Scientist: Which surface of the target, a bacterial pyrimidine (deoxy)nucleoside triphosphate pyrophosphohydrolase, does this 91-residue minibinder cover?

The target is: MKRQRATVIVEIDGKILLVENRGGLLLLPGGGINADESHAQAAARELTEETRLLCASLQFLFSHESQTNCHHVFRASASGTPLAGDDAMALHFFARGDLPLSARMSAATRQIIERFEDTCPAAAG

The starting binder is: NLDDIELSENEKKAIKKISELALKYKESKSEEDEKKFRDYAKESLKKLLGIKDKKSSKKDLDALSFFVDDMLDGNFYPIEDYFKQIKKEAQ

Predicted complex (target, then binder):
């Protein structure tokens, strides 16, 4: 059975927020889903834990399956000042289409971002 | 610059072993092979980070599972770069 993960795309000033772990790997905010919570509840919880943002709303976008993970991908709106949580080394912000090829991330993370950029238009400025 | 970071022969062997275990799991789909891969990859990461106990952060587990996916797709580049970045940070 694949590992179930809530994965969050949030844009701050038009830029997609990524979390850096030890080793410089960039991840979308997210994590495992606890037994007593919904996918949306896990998404909101992980977003706040990792970035200190207060989740205002969530929209389910799509599921993305990799070899060992199933990502339940949400678009979030949030308030507050983003700050790296205890498990994160840094936060990074990338404008749509500007994610560098050298950025250290999994194929799944890159594919999720590309799918989001292709199917979910940017908010009007 | 990760291009300036050299991996030791032991680190290269660890990456090769991780790749072999991932492929075996992909072929078998068994829980035993998944455990062998996960345990070896986790121990290799702990050695690289200098961690003496079992504590692994949520982010490390996420990174490990994502690297499993990439390795099953034949992409070894993120694992090598990940090891190089950790080695750089340990200096």
């Amino acid at each position: 059975m694949k590992r179930q993960r809530a994965t969050v795309i949030v844009e701050i000033d038009g830029k997609i927020l990524l979390v850096e772990n030890r080793g410089g790997l960039l991840l979308l905010p997210g994590g495992g889903i606890n037994a007593d919570e919904s996918h949306a509840q896990a998404a909101a919880r992980e977003l706040t834990e990792e970035t200190r943002l207060l989740c205002a709303s969530l929209q389910f976008l799509f599921s993305h399956e990799s070899q060992t993970n199933c990502h339940h991908v949400f678009r979030a709106s949030a308030s507050g000042t983003p700050l790296a949580g205890d498990d994160a080394m840094a936060l990074h912000f990338f404008a749509r289409g500007d994610l560098p090829l050298s950025a250290r991330m999994s194929a799944a993370t890159r594919q999720i971002i590309e799918r989001f950029e292709d199917t979910c238009p940017a908010a009007a400025g | 610059n990760l291009d300036d970071i050299e991996l030791s022969e032991n680190e290269k062997k660890a990456i090769k072993k991780i790749s072999e275990l991932a492929l075996k799991y992909k072929e078998s789909k068994s829980e035993e092979d998944e455990k062998k891969f996960r345990d070896y990859a986790k121990e290799s990461l702990k050695k690289l980070l200098g961690i003496k106990d079992k504590k692994s952060s949520k982010k490390d587990l996420d990174a490990l599972s994502f690297f499993v996916d990439d390795m099953l797709d034949g992409n070894f580049y993120p694992i090598e770069d990940y090891f190089k970045q950790i080695k750089k940070e340990a200096q």

Colleague: It covers a patch of strands and neighbouring loops. Binder helix 3 lies across target R5, L25 and L27, reaching the polar S66 to N69 stretch and the S106 and A107 region. Helix 4 meets the target loop carrying R22 and G23. All structures and binding changes here come from computation, not measurement.

Scientist: Does binding get better or worse with the candidate D69Q + Y82S?

Colleague: Worse, the prediction says. Binder D69 hydrogen-bonds to target S66, T68 and N69, while Y82 rests against target G23. The candidate has no reliable pose, and neither substitution can be singled out. The start remains the incumbent, the best design so far, on which candidates are built.

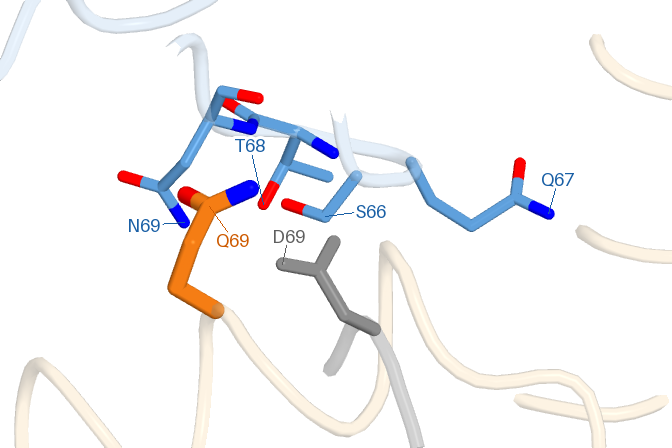
D69Q laid onto the earlier pose, with the old side chain gray, the new one orange and target S66 to N69 blue. Here and below, any dashes link polar atoms that lie close in one sampled model; the description keeps to bonds found in a majority of the models.

Scientist: After D73E + E89H, does it bind more or less avidly?

Colleague: More avidly, as modelled. Binder D73 hydrogen-bonds to target Q67, whereas the longer glutamate reaches S66, T68 and the backbone of Q67 and T68. On helix 4, E89 only grazes target R22, but histidine lies against G24 and R104. The pose shifts, and either substitution could be responsible. Both carry forward.

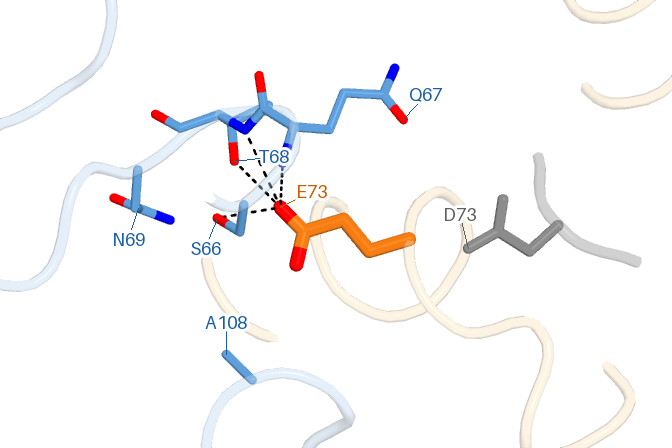
D73E in the new pose, beside target S66 to N69 and A108.

Scientist: What's the effect of D62A + E73A, in brief?

Colleague: Strongly negative, by prediction. Alanine cannot make binder E73's side-chain hydrogen bonds, while D62 only skims target R3. Without a trustworthy pose, the cause stays open. The incumbent holds.

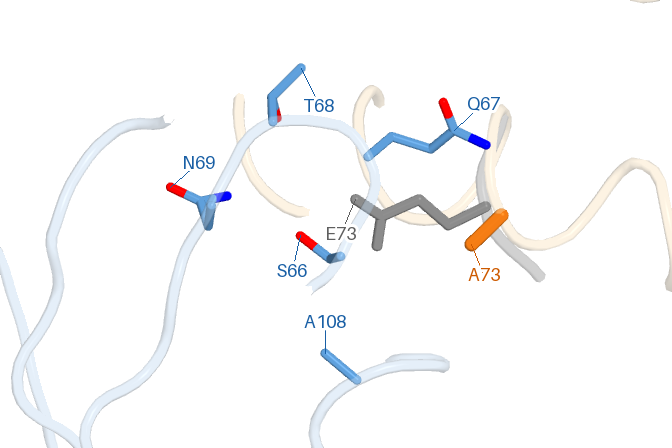
E73A beside target S66 to N69 and A108.

Scientist: Would D69E + I86L tighten or loosen the grip?

Colleague: Loosen it, in the model, so both are dropped. Binder E69 keeps the hydrogen bonds to target T68 and N69 but stops packing against T68. Leucine contacts target R22 and G23, where isoleucine hardly reaches G23. The pose shifts, perhaps to accommodate the new shapes, and binder L49 loses target R22.

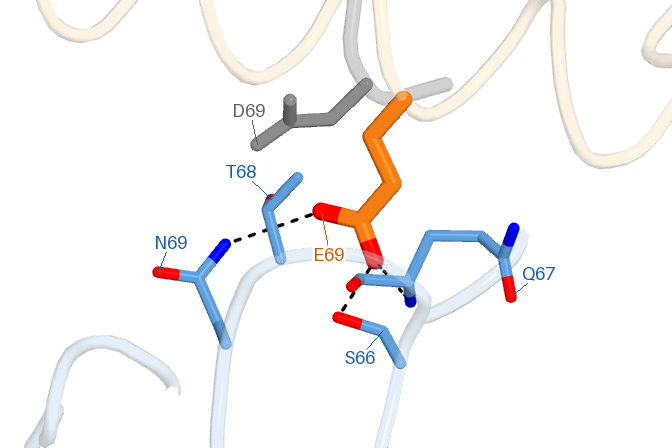
D69E beside target S66 to N69.

Scientist: Does binding go down after K59H + A63Q?

Colleague: Yes, predicted binding falls sharply, and the incumbent stays. Binder K59 lies against target D87, and A63 sits near target N21. Histidine may lack the reach, or glutamine may crowd the loop, but no dependable pose shows either.

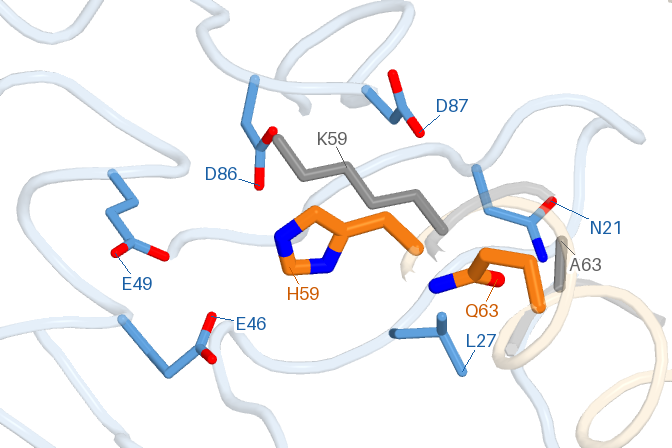
K59H + A63Q laid onto the earlier pose, with target N21, L27, E46 and D87.

Scientist: Is binding better or worse with D70N?

Colleague: Far worse, as computed, with no convincing pose, so aspartate stays. Binder D70 sits against target S106 and hydrogen-bonds to the backbone of A107, where a helix begins. A negative charge suits the exposed amides at a helix start, which may explain why the similarly sized but neutral asparagine cannot replace it.

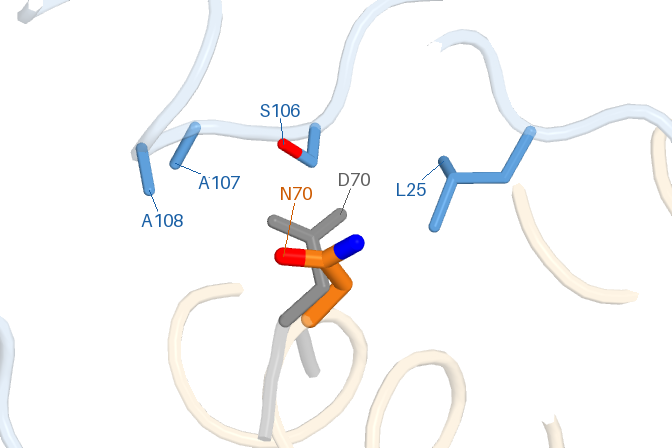
D70N laid onto the earlier pose, with target L25 and S106 to A108.

Scientist: After D69T, does it bind more or less avidly?

Colleague: Much less avidly, the model suggests, so D69 stays. This binder aspartate hydrogen-bonds to target T68 and N69. Branched, neutral threonine probably cannot reproduce that geometry, though its pose is too uncertain to tell.

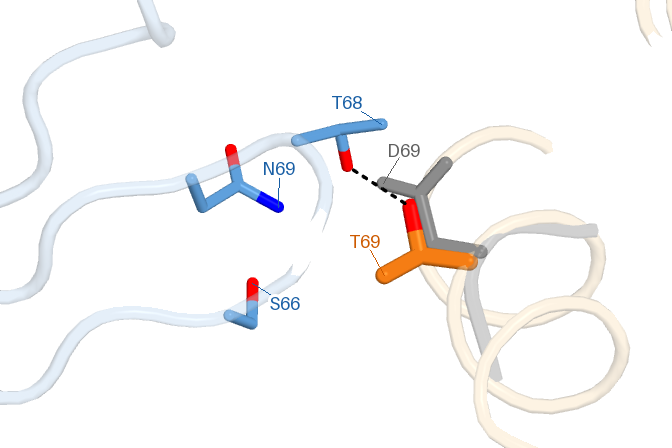
D69T beside target S66, T68 and N69.

Scientist: What's the effect of F66T?

Colleague: Positive, by prediction. Binder F66, on helix 3, presses against target R5 and L27, and threonine keeps only L27. Elsewhere, binder A90 gains target G23, while H89 loses target G24. The contacts don't clearly explain the gain, although a small polar group may fit this partly charged spot more easily. T66 joins the incumbent.

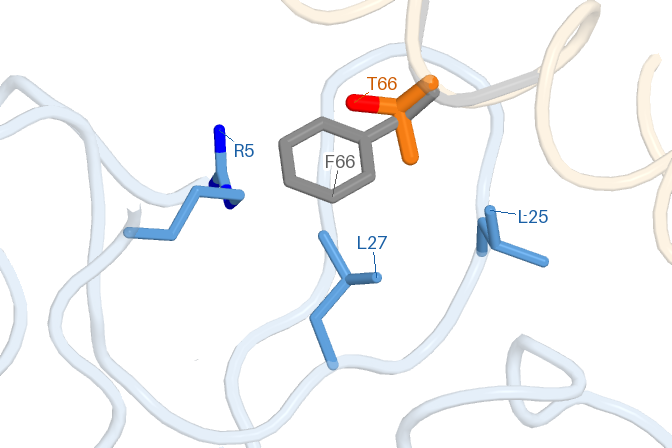
F66T beside target R5, L25 and L27.

Scientist: Would E73Q tighten or loosen the grip?

Colleague: It is expected to loosen it, so E73 stays. Glutamine abandons target S66, Q67 and T68 for a hydrogen bond to Q111. The pose shifts and binder T66 loses target L27, so the cost may lie in that rearrangement.

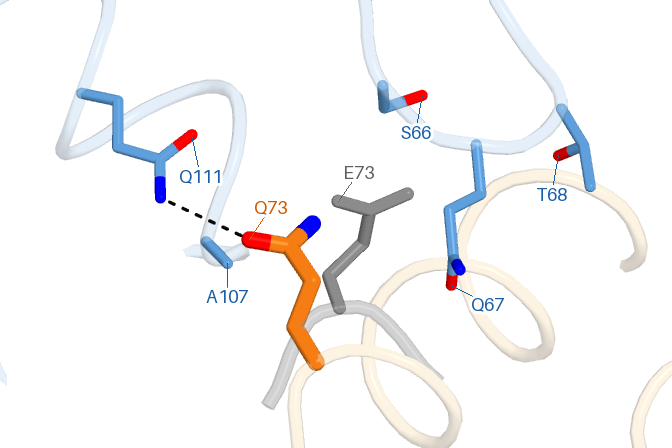
E73Q with target S66 to T68, A107 and Q111.

Scientist: Does binding go down after A63T + Q85F?

Colleague: No, predicted binding rises greatly. Binder Q85 only brushes the target, whereas phenylalanine settles against target G24, L25 and R104. A flat ring plausibly suits exposed backbone, leucine and an arginine's long side chain. Position 63 remains in marginal contact, and binder D62 regains a salt bridge with target R5. The ring is the visible change, but this pair doesn't isolate it. Both carry forward.

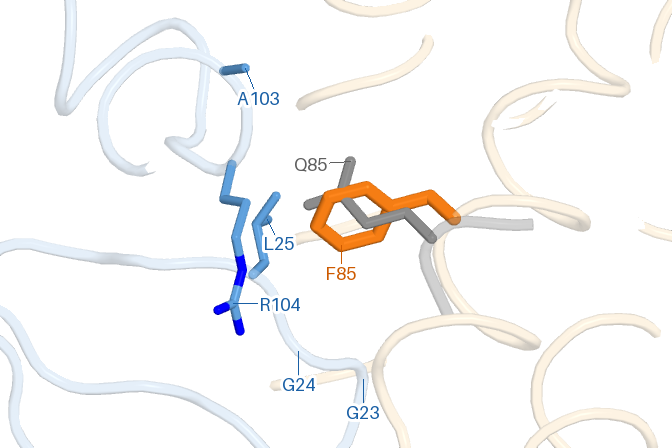
Q85F with target G23 to L25, A103 and R104.

Scientist: Is binding better or worse with R38I + F85W?

Colleague: Far worse, in the prediction, and neither is kept. Binder position 38, on helix 2, scarcely meets target T68 either way. Tryptophan retains target G24 but loses L25 and R104, suggesting that the larger ring fits poorly, though removing the arginine may also matter.

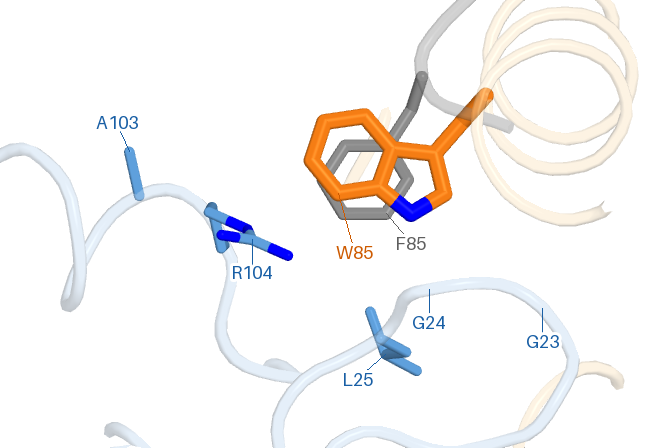
F85W with target G23 to L25, A103 and R104.

Scientist: After D60T + L72I, does it bind more or less avidly?

Colleague: Less avidly, as computed. Threonine gives up binder D60's salt bridge with target R22. Isoleucine trades a backbone hydrogen bond to target Q67 for packing against Q67 and T68. That packing apparently doesn't repay the polar losses, and the incumbent stands.

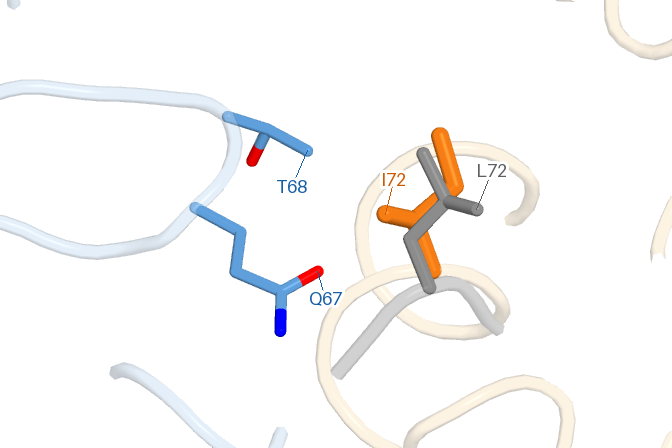
L72I beside target Q67 and T68.

Scientist: What's the effect of D62I + D69H, briefly?

Colleague: Strongly negative, as modelled, so both are discarded. They remove the binder carboxylates that pair with target R5 and hydrogen-bond to T68 and N69. Either loss could matter, and no credible pose emerges.

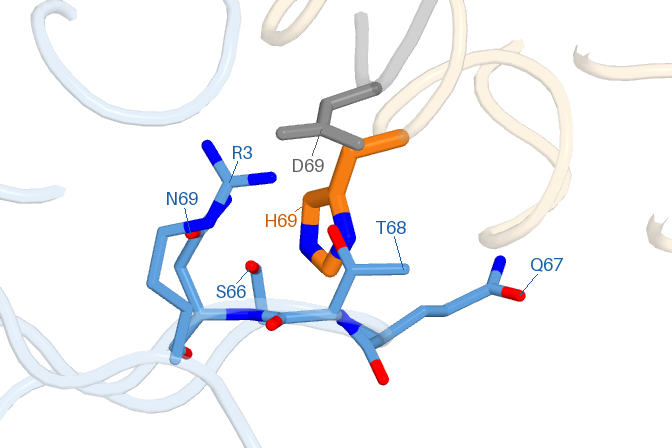
D69H laid onto the earlier pose, with target R3 and S66 to N69.

Scientist: Would F67W tighten or loosen the grip?

Colleague: Neither, the prediction suggests. Binder F67 covers target G23 and L25, and tryptophan does the same while hydrogen-bonding to the R22 backbone. There seems to be room for a larger ring but no clear benefit, so F67 stays.

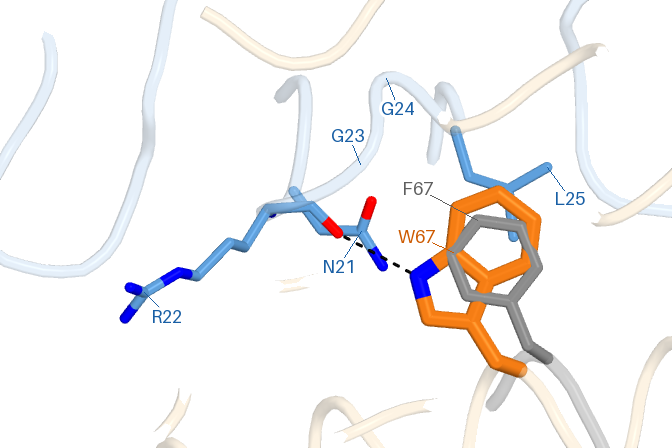
F67W beside target N21 to L25.

Scientist: Does binding go down after S65A + A90R?

Colleague: No, computed binding stays about level. Binder position 65 only grazes target R3 in either form. Arginine gives up A90's contact with target G23 and hardly reaches R22. Both positions look peripheral, and the incumbent is unchanged.

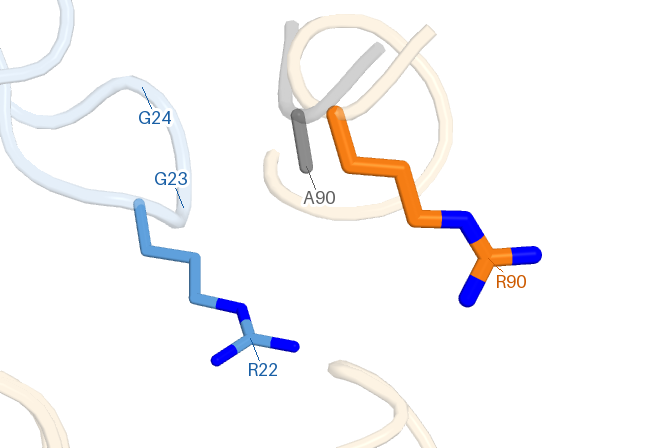
A90R beside target R22 to G24.

Scientist: Is binding better or worse with D69P?

Colleague: Far worse, by prediction, with no reliable pose. Proline cannot supply the aspartate's hydrogen bonds to target T68 and N69, and it may also distort binder helix 3. D69 stays.

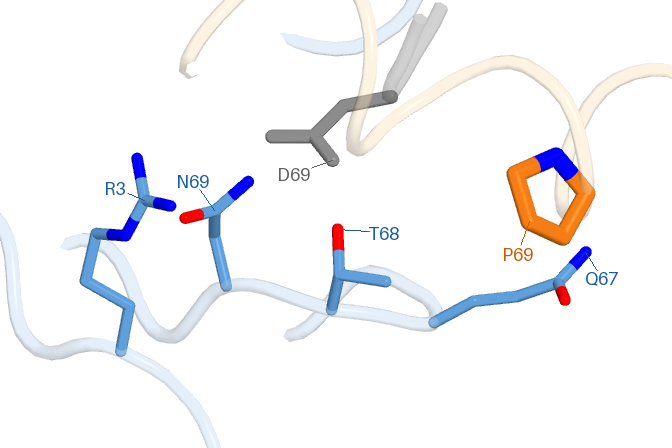
D69P laid onto the earlier pose, with target R3 and Q67 to N69.

Scientist: After F67M + I86T, does it bind more or less avidly?

Colleague: Much less avidly, in the model, so neither is adopted. Methionine keeps target G23 but loses L25, while binder position 86 remains at the fringe of target G23. A flexible chain may cover this loop less well than a ring, though threonine could also weaken helix 4.

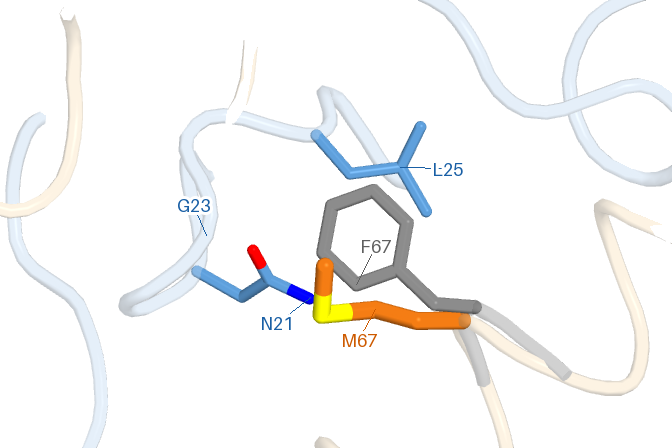
F67M beside target N21, G23 and L25.

Scientist: What's the effect of E73L + A90K?

Colleague: Neutral, as predicted, so the incumbent remains. Leucine loses binder E73's contact with target Q67, including the backbone hydrogen bond, but still lies against S66 and A107. Lysine only skims target R22 and G23. In this design, packing at position 73 may be enough without a charge.

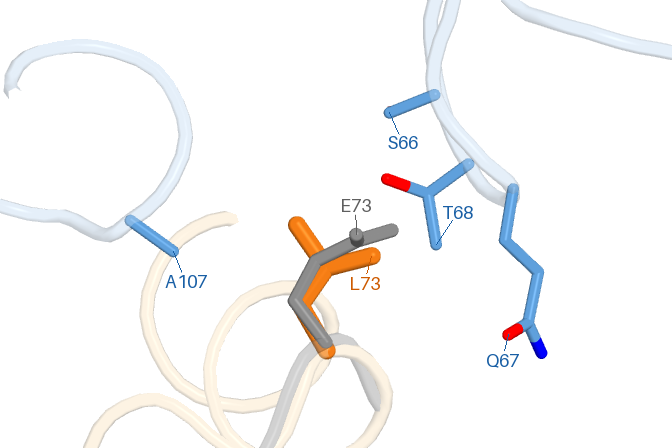
E73L with target S66 to T68 and A107.

Scientist: Would F85L + H89D tighten or loosen the grip?

Colleague: Loosen it greatly, as modelled, so both are rejected. Binder F85 and H89 both lean on target R104, and neither replacement does. Aspartate also approaches target E20, so charge repulsion may add to the lost packing.

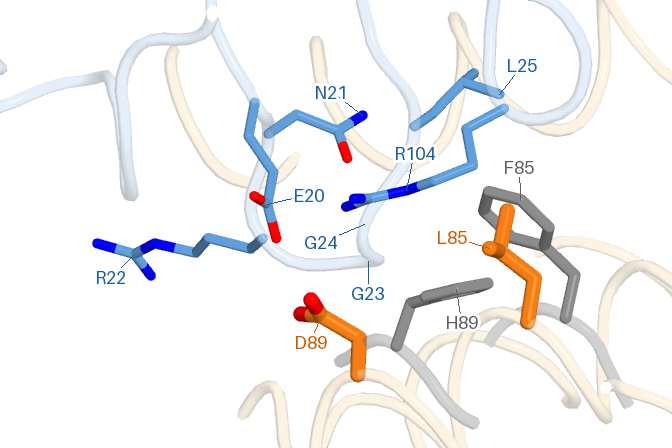
F85L + H89D with target E20 to L25 and R104.

Scientist: Which design comes out best overall?

Colleague: The one carrying A63T + F66T + D73E + Q85F + E89H, which is predicted to bind far better than the start, with a confidently modelled interface.

Its sequence is: NLDDIELSENEKKAIKKISELALKYKESKSEEDEKKFRDYAKESLKKLLGIKDKKSSKKDLDTLSTFVDDMLEGNFYPIEDYFKFIKKHAQ

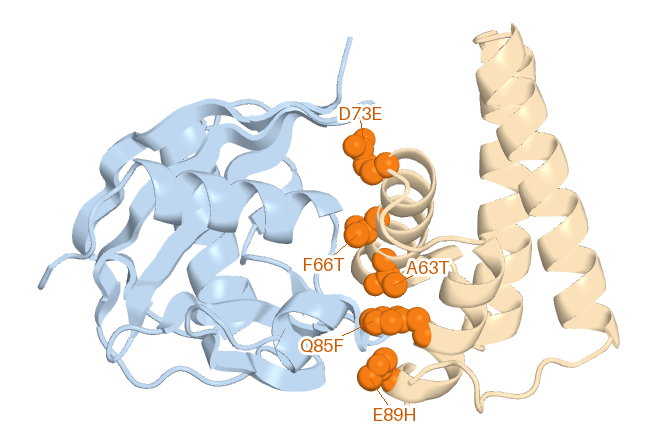
The whole final complex, with the target pale blue, the binder pale orange and side chains that differ from the start as orange spheres.

Scientist: So what does this target want from a binder?

Colleague: The predictions favor aspartates on helix 3: binder D69 for target T68 and N69, and D70 for the target A107 backbone. Single substitutions support both, and also favor threonine over phenylalanine at binder position 66, beside target L27. Binder position 73 takes glutamate or, apparently, leucine against target S66 and A107.

Mostly from paired substitutions, and so less certainly, they favor acids at binder positions 60 and 62, facing target R22 and R5. They also favor rings over target G23 to L25 and R104, with phenylalanine or tryptophan at binder position 67, phenylalanine at 85 and histidine at 89. Binder positions 65 and 90 seem tolerant.

They argue against replacing binder D69, neutralizing D70 or putting glutamine at 73. More tentatively, they disfavor losing the ring at 67, going larger or smaller at 85, and placing an acid near target E20.